The target is an XRE family transcriptional regulator from Opitutaceae, and the sequence used here may be a single domain of it.

Target sequence: MSTAEQIKTRRESLGLDPKKMAVSLAMNEPSYWDLEGHDDELSDVAEFSQAIHLSQLLGVRLLALLEENFDYVKSRRLSFQDLHEMILRKISDGELKKDELSWDIDEFLEAPTIGFEYPILFLKLISPEVGFDWREVVAKYEDSELGWPKLE

Starting binder, a 63-residue minibinder with two helices: MTDREFKLHRIERLEGRVAQLKFMIEAVKKKAGDSERGKALIERIEKQIEKFKNIIEEIKKQL

The two are predicted to dock like this:
Amino acid sequence: MSTAEQIKTRRESLGLDPKKMAVSLAMNEPSYWDLEGHDDELSDVAEFSQAIHLSQLLGVRLLALLEENFDYVKSRRLSFQDLHEMILRKISDGELKKDELSWDIDEFLEAPTIGFEYPILFLKLISPEVGFDWREVVAKYEDSELGWPKLE
Amino acid sequence: MTDREFKLHRIERLEGRVAQLKFMIEAVKKKAGDSERGKALIERIEKQIEKFKNIIEEIKKQL
Repeated sequence: MSTAEQIKTRRESLGLDPKKMAVSLAMNEPSYWDLEGHDDELSDVAEFSQAIHLSQLLGVRLLALLEENFDYVKSRRLSFQDLHEMILRKISDGELKKDELSWDIDEFLEAPTIGFEYPILFLKLISPEVGFDWREVVAKYEDSELGWPKLE
Repeated sequence: MTDREFKLHRIERLEGRVAQLKFMIEAVKKKAGDSERGKALIERIEKQIEKFKNIIEEIKKQL
């Protein structure tokens, strides 16, 4: 079942109202409907925090919604702080040059909340150059409570 | 909301992501454009921009 089909099917099975989903995710209704209509929206367009929150509202692992295989037992988890320390170590060891980290990577790593405002696509784009598996970051946070506003 | 309004909204959002990716390319070019790692990153970002532009053009054909 495709990503968009999984989102729609899970929401319907839980009896959740799409308008309420949009409000819970801090997005407008057209943006929410795009998540149920197009397979690439969750990874490429939605903010990482919104993707995490969606998976929690639906009671499904985010990597499963993304149709990714991941060995939850054997694989490590990387927080944004872990990633920051790994990048600094690689720079110190000469495996990376800071000049090769070409945009707000320092800002992103100093303020983990910035990392949650970018799509998962961002992690995918930088992971080969930094040398981590983006799924290790998603797996770290997919069940995290990130201080989201509660709708009650 | 009409089907046309949904499509226009999606185009706007995708155009915003394209603009963000173009900004990232300029930052990479300024700092790391000559390195093999920087060139590889630019190429991946350009491929993503092309993907979004193709989606935008497909939506526009349906308006």

The site on the target is largely helical. One part combines Pro30 and Trp33 with the acidic Asp34, Asp40, Glu41 and Asp44. Another runs from Glu95 to Asp106, and nearby lie the nonpolar Leu121, Phe122 and Leu125, followed by Glu129.

All structures and outcomes here are computed predictions, with nothing measured in an assay. Each round makes replacements in the best binder so far, called the parent, and is judged against it.

## Round 1

Against the target, p.Arg17Lys with p.Val28Thr and p.Arg37Tyr makes for a far worse predicted binder, with no reliable pose. In the parent, Arg17 hydrogen-bonds to the backbone of target Val45, Val28 rests on target Ser102, and Arg37 forms salt bridges with target Glu100 and Glu129. Lysine shortens the reach at 17 and tyrosine removes the charge at 37, either of which could matter. The starting design remains the parent.

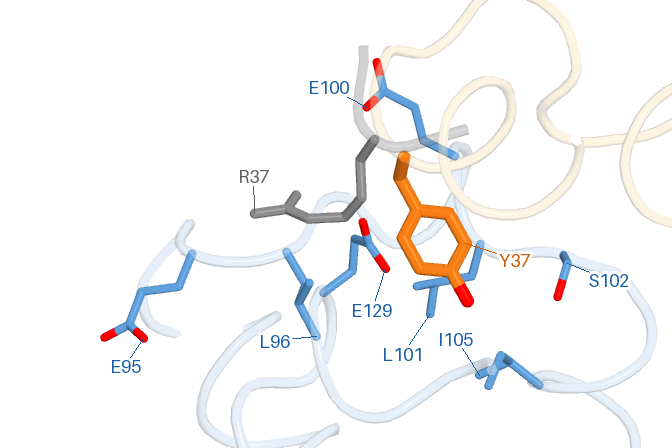
Binder p.Arg37Tyr near target Glu95, Glu100 and Glu129, with the old side chain gray, the new one orange and target residues blue. Throughout, dashed lines are the polar contacts of just the one model drawn; the discussion ignores those that don't recur across predictions.

## Round 2

Predicted affinity following p.Phe6Met, p.Lys47Ala and p.Phe52Asn turns out far lower, and the variant cannot be placed with confidence. The parent's Phe6 lies against target Pro30 and Trp33, and its Phe52 against target Asp44 and Leu121, while Lys47 has no steady partner. Losing both aromatic rings, one to a small polar amide, plausibly removes too much packing surface.

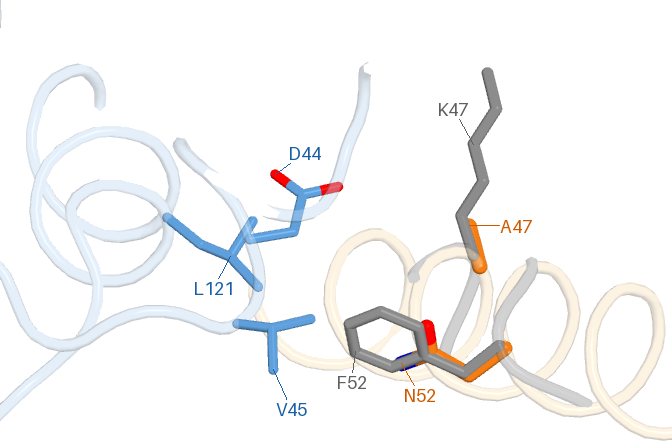
Binder p.Phe52Asn and p.Lys47Ala, overlaid on the parent's pose, with target Asp44, Val45 and Leu121.

## Round 3

Under p.Phe6Tyr, p.Arg17Tyr and p.Ile45Val, modelled binding is far worse, and no dependable pose emerges. Binder position 6 gains a hydroxyl beside target Pro30 and Trp33, position 17 loses the guanidinium that reaches the target backbone, and position 45 shrinks where it meets target Leu125. Their separate costs are unknown.

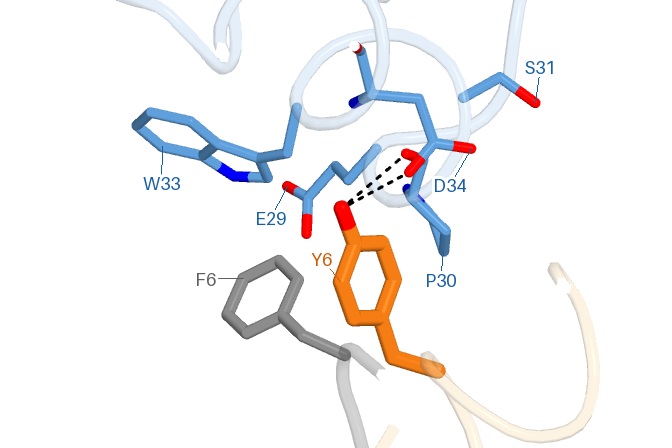
Binder p.Phe6Tyr beside target Pro30, Trp33 and Asp34.

## Round 4

Together, p.Met1Phe, p.Ala27Gly and p.Lys47Ala make for a better predicted binder. Phe1 sits on target Pro30, as methionine does in the parent, and binder positions 27 and 47 make no steady contact before or after. Aromatic rings often stack well on proline, but the unchanged contacts do not explain the gain. All three replacements are carried forward, which also makes p.Lys47Ala an unlikely culprit in round 2.

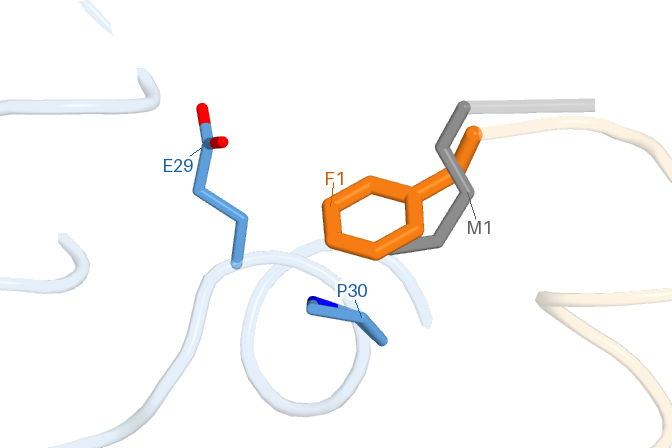
Binder p.Met1Phe beside target Glu29 and Pro30.

## Round 5

Computed affinity following p.Phe1Arg, p.Arg10Gln and p.Arg13His is far lower, with no trustworthy pose. In the parent, Arg10 forms salt bridges with target Asp40 and Glu41, and Arg13 with target Asp34. Glutamine is neutral and histidine mostly so, which probably leaves this acidic cluster without its counter-charges. The binder also gives up its ring against target Pro30.

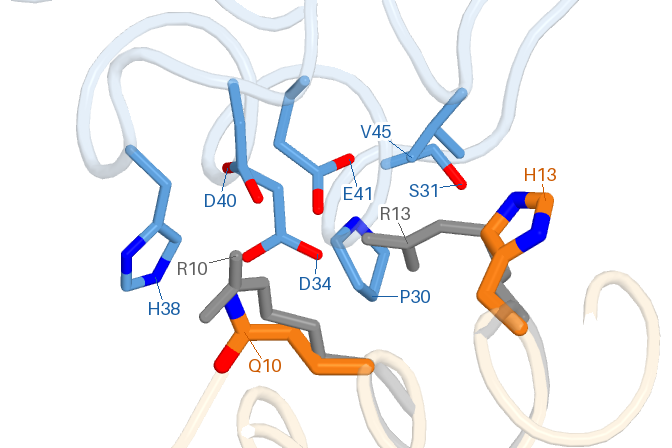
Binder p.Arg13His and p.Arg10Gln, overlaid on the parent's pose, with target Asp34, His38, Asp40 and Glu41.

## Round 6

Under p.Leu41Ile, p.Arg44Lys and p.Gln48Asn, predicted binding is far worse, and the placement becomes uncertain. The parent's Leu41 touches target Ser102 and its Gln48 target Leu121, while Arg44 bonds to the backbone of target Leu125 and pairs with Glu129. Each replacement keeps the general chemistry but alters branching or length, suggesting that shape matters along the second helix.

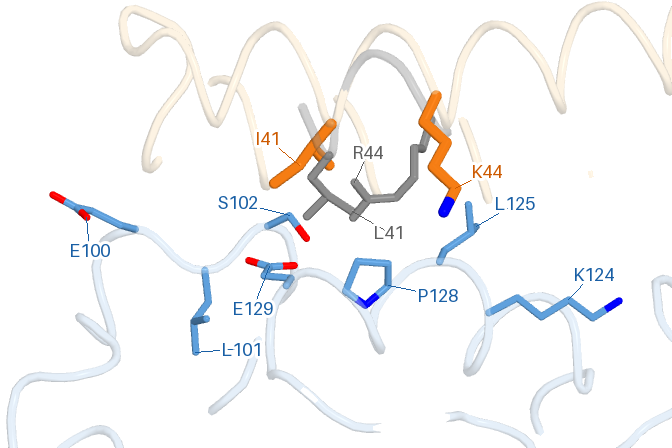
Binder p.Leu41Ile and p.Arg44Lys near target Ser102, Leu125, Pro128 and Glu129.

## Round 7

Against the target, p.His9Asn with p.Val28Thr makes for a better binder in the prediction. Asn9 keeps histidine's contact with target Pro30 and adds hydrogen bonds to target Asn28 and Ser31. Thr28, like valine, only grazes target Ser102, and now brushes Trp103 too. Elsewhere, binder Arg37 stops packing against target Glu100, and binder Arg44 loses its salt bridge to target Glu129.

The small amide, able both to donate and to accept hydrogen bonds, is the likelier source of the gain, although it is not tested alone. Both replacements enter the parent.

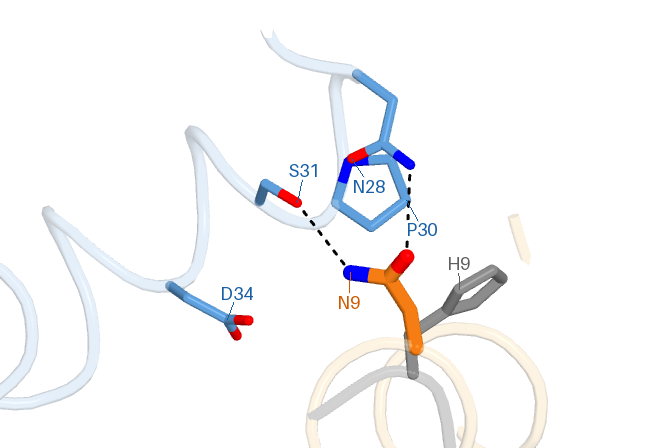
Binder p.His9Asn among target Asn28, Pro30 and Ser31.

## Round 8

Expected affinity following p.Phe1Met and p.Arg37Val turns out far lower. Met1 still meets target Pro30. Val37 keeps a contact with target Glu129, but lacks arginine's salt bridge to Glu100 and its hydrogen bonds to the backbone of Glu95 and Glu129. Binder Ser35 also leaves target Glu100. A short hydrocarbon beside these carboxylates seems the main liability, though the return to methionine may contribute.

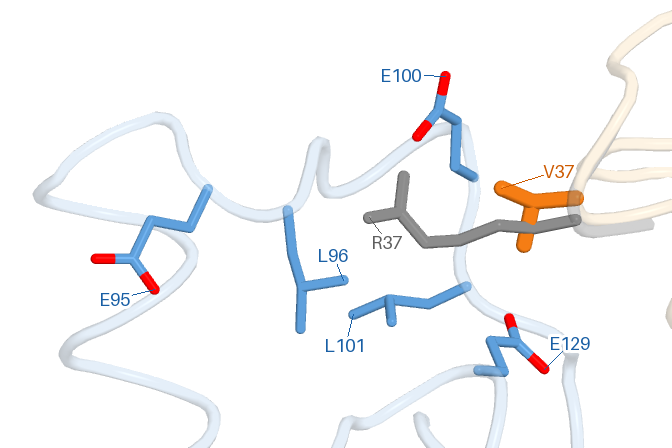
Binder p.Arg37Val near target Glu95, Glu100 and Glu129.

## Round 9

Under p.Arg17Ile and p.Gln20Arg, modelled binding is essentially unaffected. Ile17 still touches target Val45, but loses the backbone hydrogen bond and the contact with Pro119. Arg20 keeps glutamine's contact with target Phe122, adding salt bridges to Asp104 and Glu107 and a hydrogen bond to Tyr118. Gain and loss may cancel, so Arg17 appears dispensable, at least in this company. Neither replacement is kept.

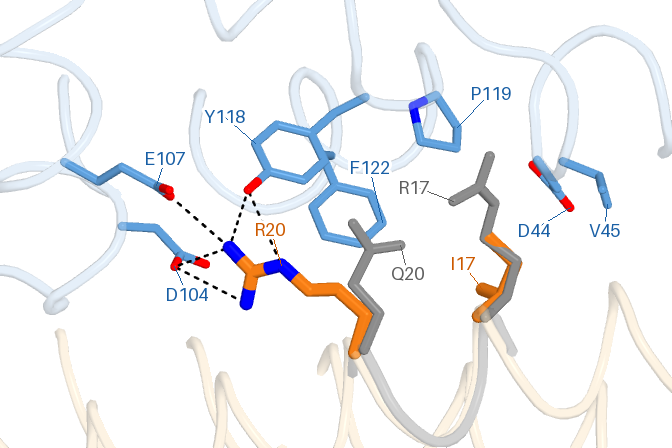
Binder p.Arg17Ile and p.Gln20Arg with target Val45, Asp104, Glu107, Tyr118 and Phe122.

## Round 10

The pair p.Phe6Met and p.Met24Phe makes for a predicted binder about as good as the parent, which stays. Met6 covers target Pro30 and Trp33 as phenylalanine does. Binder position 24 shifts from target Asp104 to Tyr118 and Phe122, while binder Gln20 and Leu21 lose Phe122, so the new ring seems to trade one set of contacts for another. The tolerance of Met6 points back to p.Phe52Asn as the likelier problem in round 2.

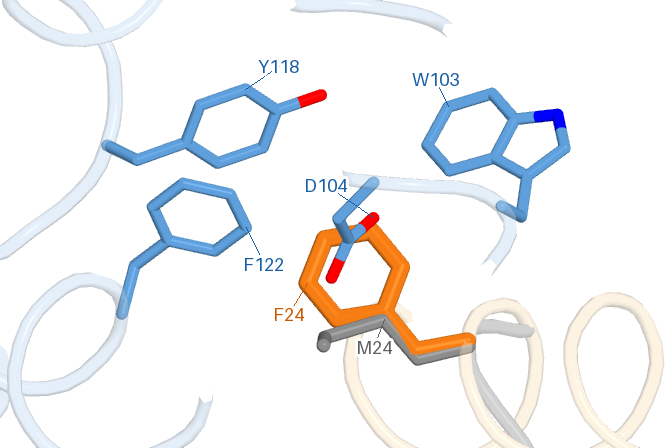
Binder p.Met24Phe near target Asp104, Tyr118 and Phe122.

## Round 11

Predicted affinity following p.Arg13Asn, p.Arg17Phe and p.Arg44Val is far lower, and no convincing pose remains. The parent's Arg13 now bridges target Asp34 and Glu41 and hydrogen-bonds to Ser31, while its Arg17 and Arg44 bond to the target backbone at Val45 and Leu125. Removing these arginines together probably weakens the hold of both helices.

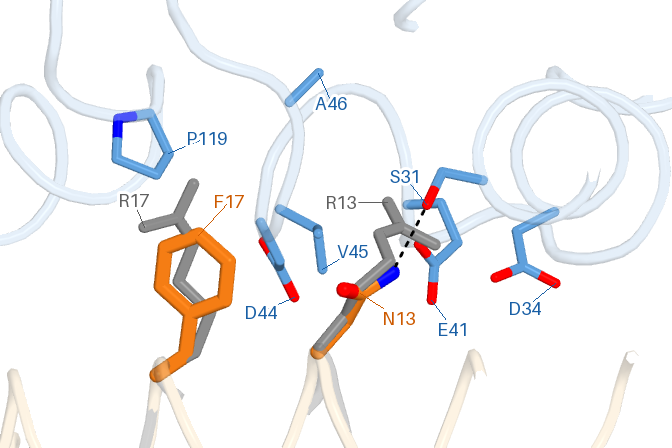
Binder p.Arg17Phe and p.Arg13Asn near target Ser31, Asp34, Glu41 and Val45.

## Round 12

Under p.Arg10Lys, p.Arg17Ile and p.Thr28Asn, computed binding is far worse, without a reliable pose. The parent's Thr28 has little contact to lose, and Ile17 is tolerated in round 9, albeit with Arg20 alongside. Some suspicion therefore falls on Lys10, which keeps the charge but may not engage target His38, Asp40 and Glu41 at once as the broad guanidinium does.

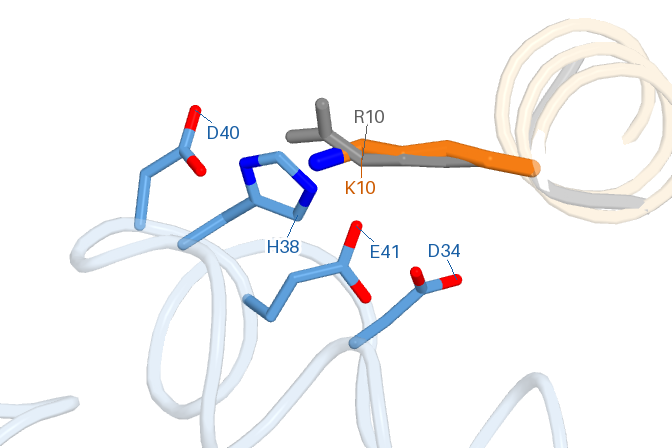
Binder p.Arg10Lys, overlaid on the parent's pose, with target Asp34, His38, Asp40 and Glu41.

## Round 13

Against the target, p.Asn9Asp with p.Lys31Leu makes for a far worse predicted binder that cannot be confidently placed. The parent's Lys31 hydrogen-bonds to the backbone of target Lys98 and Leu101 and pairs with Asp106, none of which leucine can do. Asp9 gives up the amide donor near target Asn28 and Ser31 and brings negative charge toward an acidic surface. Either could account for the loss.

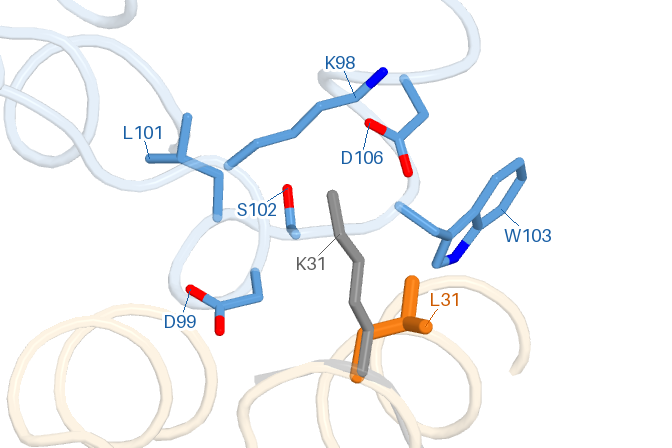
Binder p.Lys31Leu, overlaid on the parent's pose, with target Lys98, Leu101, Trp103 and Asp106.

## Round 14

Modelled affinity following p.Arg17Glu and p.Lys31Phe turns out lower. Glu17 touches target Val45 but loses the backbone bond and Pro119. Phe31 lies against target Trp103 and Asp104, without lysine's hydrogen bonds or salt bridge. Binder Lys51 gains a salt bridge to target Asp40, while several other contacts lapse. The pose survives, perhaps helped by the new ring, but packing apparently does not repay the lost polar bonds.

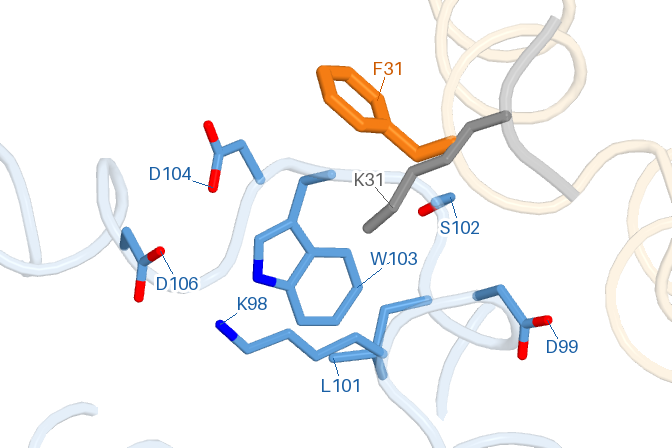
Binder p.Lys31Phe near target Trp103, Asp104 and Asp106.

## Round 15

Under p.Ala32Asp and p.Arg44Glu, expected binding is far worse. Asp32 stays against target Glu100, setting like charges side by side. Glu44 touches target Leu125 but loses arginine's backbone hydrogen bond and its contact with Pro128, and it lies near the acidic Glu129. Binder Gln20 and Leu21 also come away from target Phe122. Repulsion at either replaced position is a reasonable explanation.

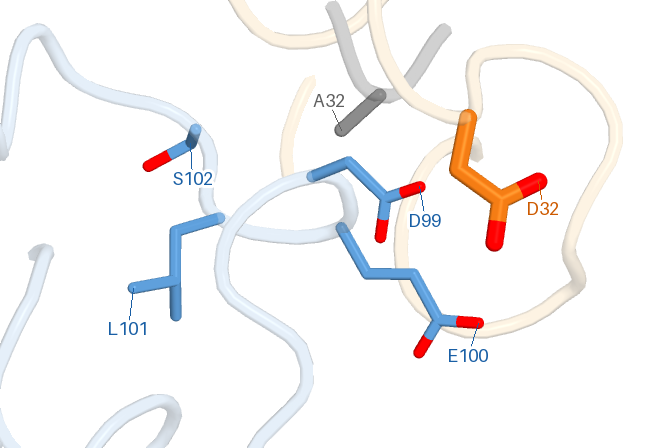
Binder p.Ala32Asp beside target Asp99 and Glu100.

## Round 16

Combining p.Arg13Phe with p.Lys31Leu makes for a far worse predicted binder, with no credible pose. Nonpolar side chains take over from the cations that pair with target Asp34 and Glu41 in one region and Asp106 in another. Both variants containing Leu31 lose their pose, but each carries a second suspect replacement.

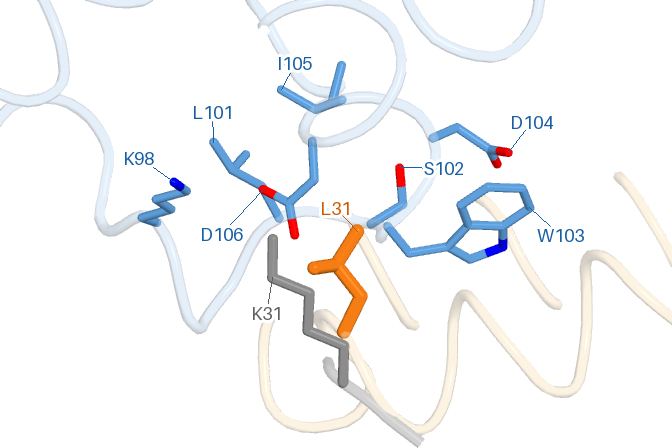
Binder p.Lys31Leu, overlaid on the parent's pose, with target Leu101, Trp103 and Asp106.

## Round 17

Computed affinity following p.Phe6Ser, p.Ala32Leu and p.Leu41Met is lower. Ser6 loses target Trp33 and only skims Pro30 and Asp34, though binder Phe1 picks up Trp33. Leu32 stays on target Glu100, and Met41 adds target Ser102 to its Leu125 contact. Binder Ser35, Arg37 and Arg44 each lose an interaction nearby. Too little bulk at 6, or crowding at 32 or 41, could be responsible.

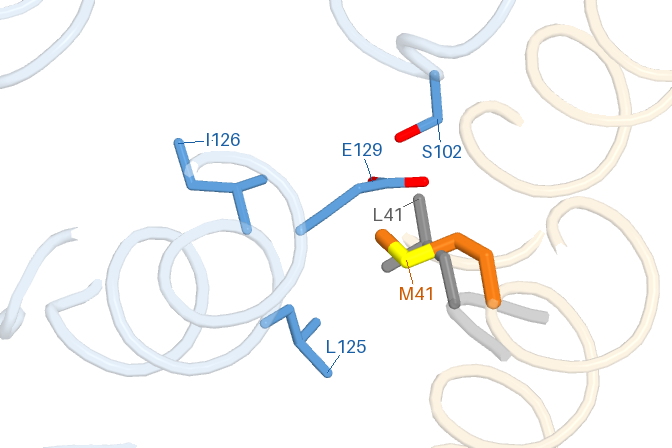
Binder p.Leu41Met near target Ser102, Leu125 and Glu129.

## Round 18

Under p.Arg10Ala and p.Phe23Tyr, predicted binding is far worse, and the pose is again undefined. Alanine cannot supply the parent's hydrogen bond to target His38 or its salt bridges to Asp40 and Glu41. Tyrosine keeps the ring that meets target Trp103 and adds only a hydroxyl, so the truncation seems the larger disturbance.

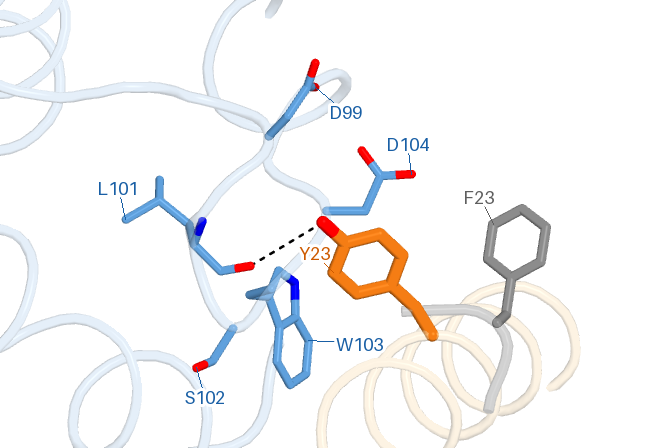
Binder p.Phe23Tyr near target Ser102, Trp103 and Asp104.

## Round 19

Against the target, p.Arg10His with p.Arg37Tyr and p.Arg44Gly makes for a far worse modelled binder, lacking a dependable pose. The binder loses the charges that face target Asp40, Glu41 and Glu100, along with the side chain that bonds to the target backbone at Leu125. Glycine may also loosen the second helix. No one loss can be singled out.

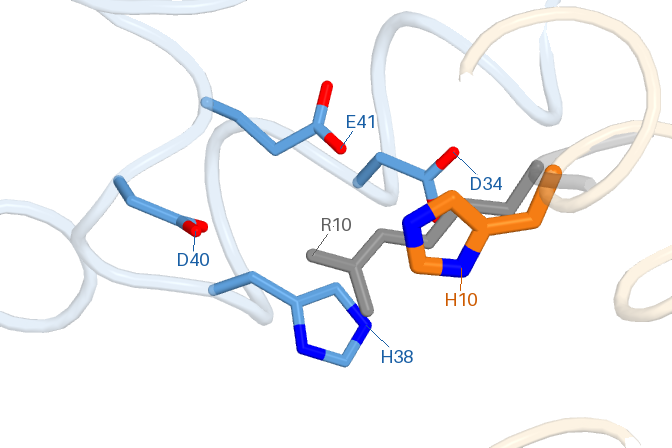
Binder p.Arg10His, overlaid on the parent's pose, with target His38, Asp40 and Glu41.

## What the target wants

The best design is that of round 7, carrying p.Met1Phe, p.His9Asn, p.Ala27Gly, p.Val28Thr and p.Lys47Ala. It is predicted to bind better than the start, with a confidently modelled interface.

Final sequence: FTDREFKLNRIERLEGRVAQLKFMIEGTKKKAGDSERGKALIERIEAQIEKFKNIIEEIKKQL

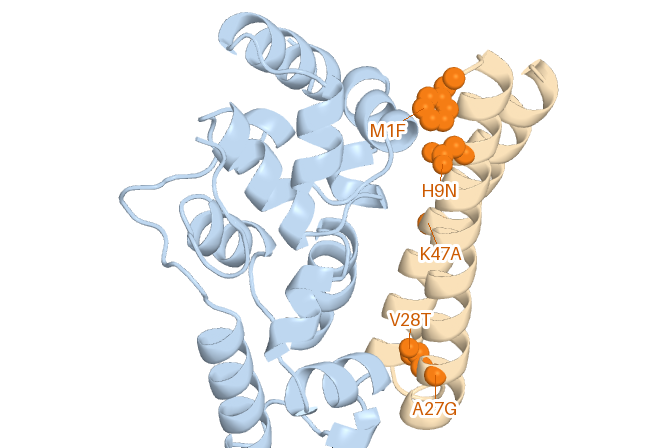
The whole final complex, with the target pale blue, the binder pale orange and the side chains that differ from the start as orange spheres.

The predictions favor long, positively charged side chains against this acidic site. Binder Arg10 and Arg13 serve the cluster of target Asp34, Asp40 and Glu41. Binder Lys31 and Arg37 pair with target Asp106 and Glu100 and, like Arg44, also bond to the target backbone. Every variant altering any of these five fares worse, although none alters one alone. Arg17 looks more negotiable, at least when Arg20 is present.

Around target Pro30 and Trp33, the favored binder has phenylalanine at 1, a sizeable nonpolar residue such as phenylalanine or methionine at 6, and asparagine at 9 for hydrogen bonds to target Asn28 and Ser31. Further nonpolar packing comes from binder Leu21, Phe23, Leu41 and Phe52, against target Phe122, Trp103, Leu125 and Leu121 respectively.

The predictions argue against acidic residues at binder positions 9, 32 and 44, small polar residues at 6 and 52, and uncharged replacements for the five key cations. Even lysine should not be assumed to stand in for arginine at 10 or 44.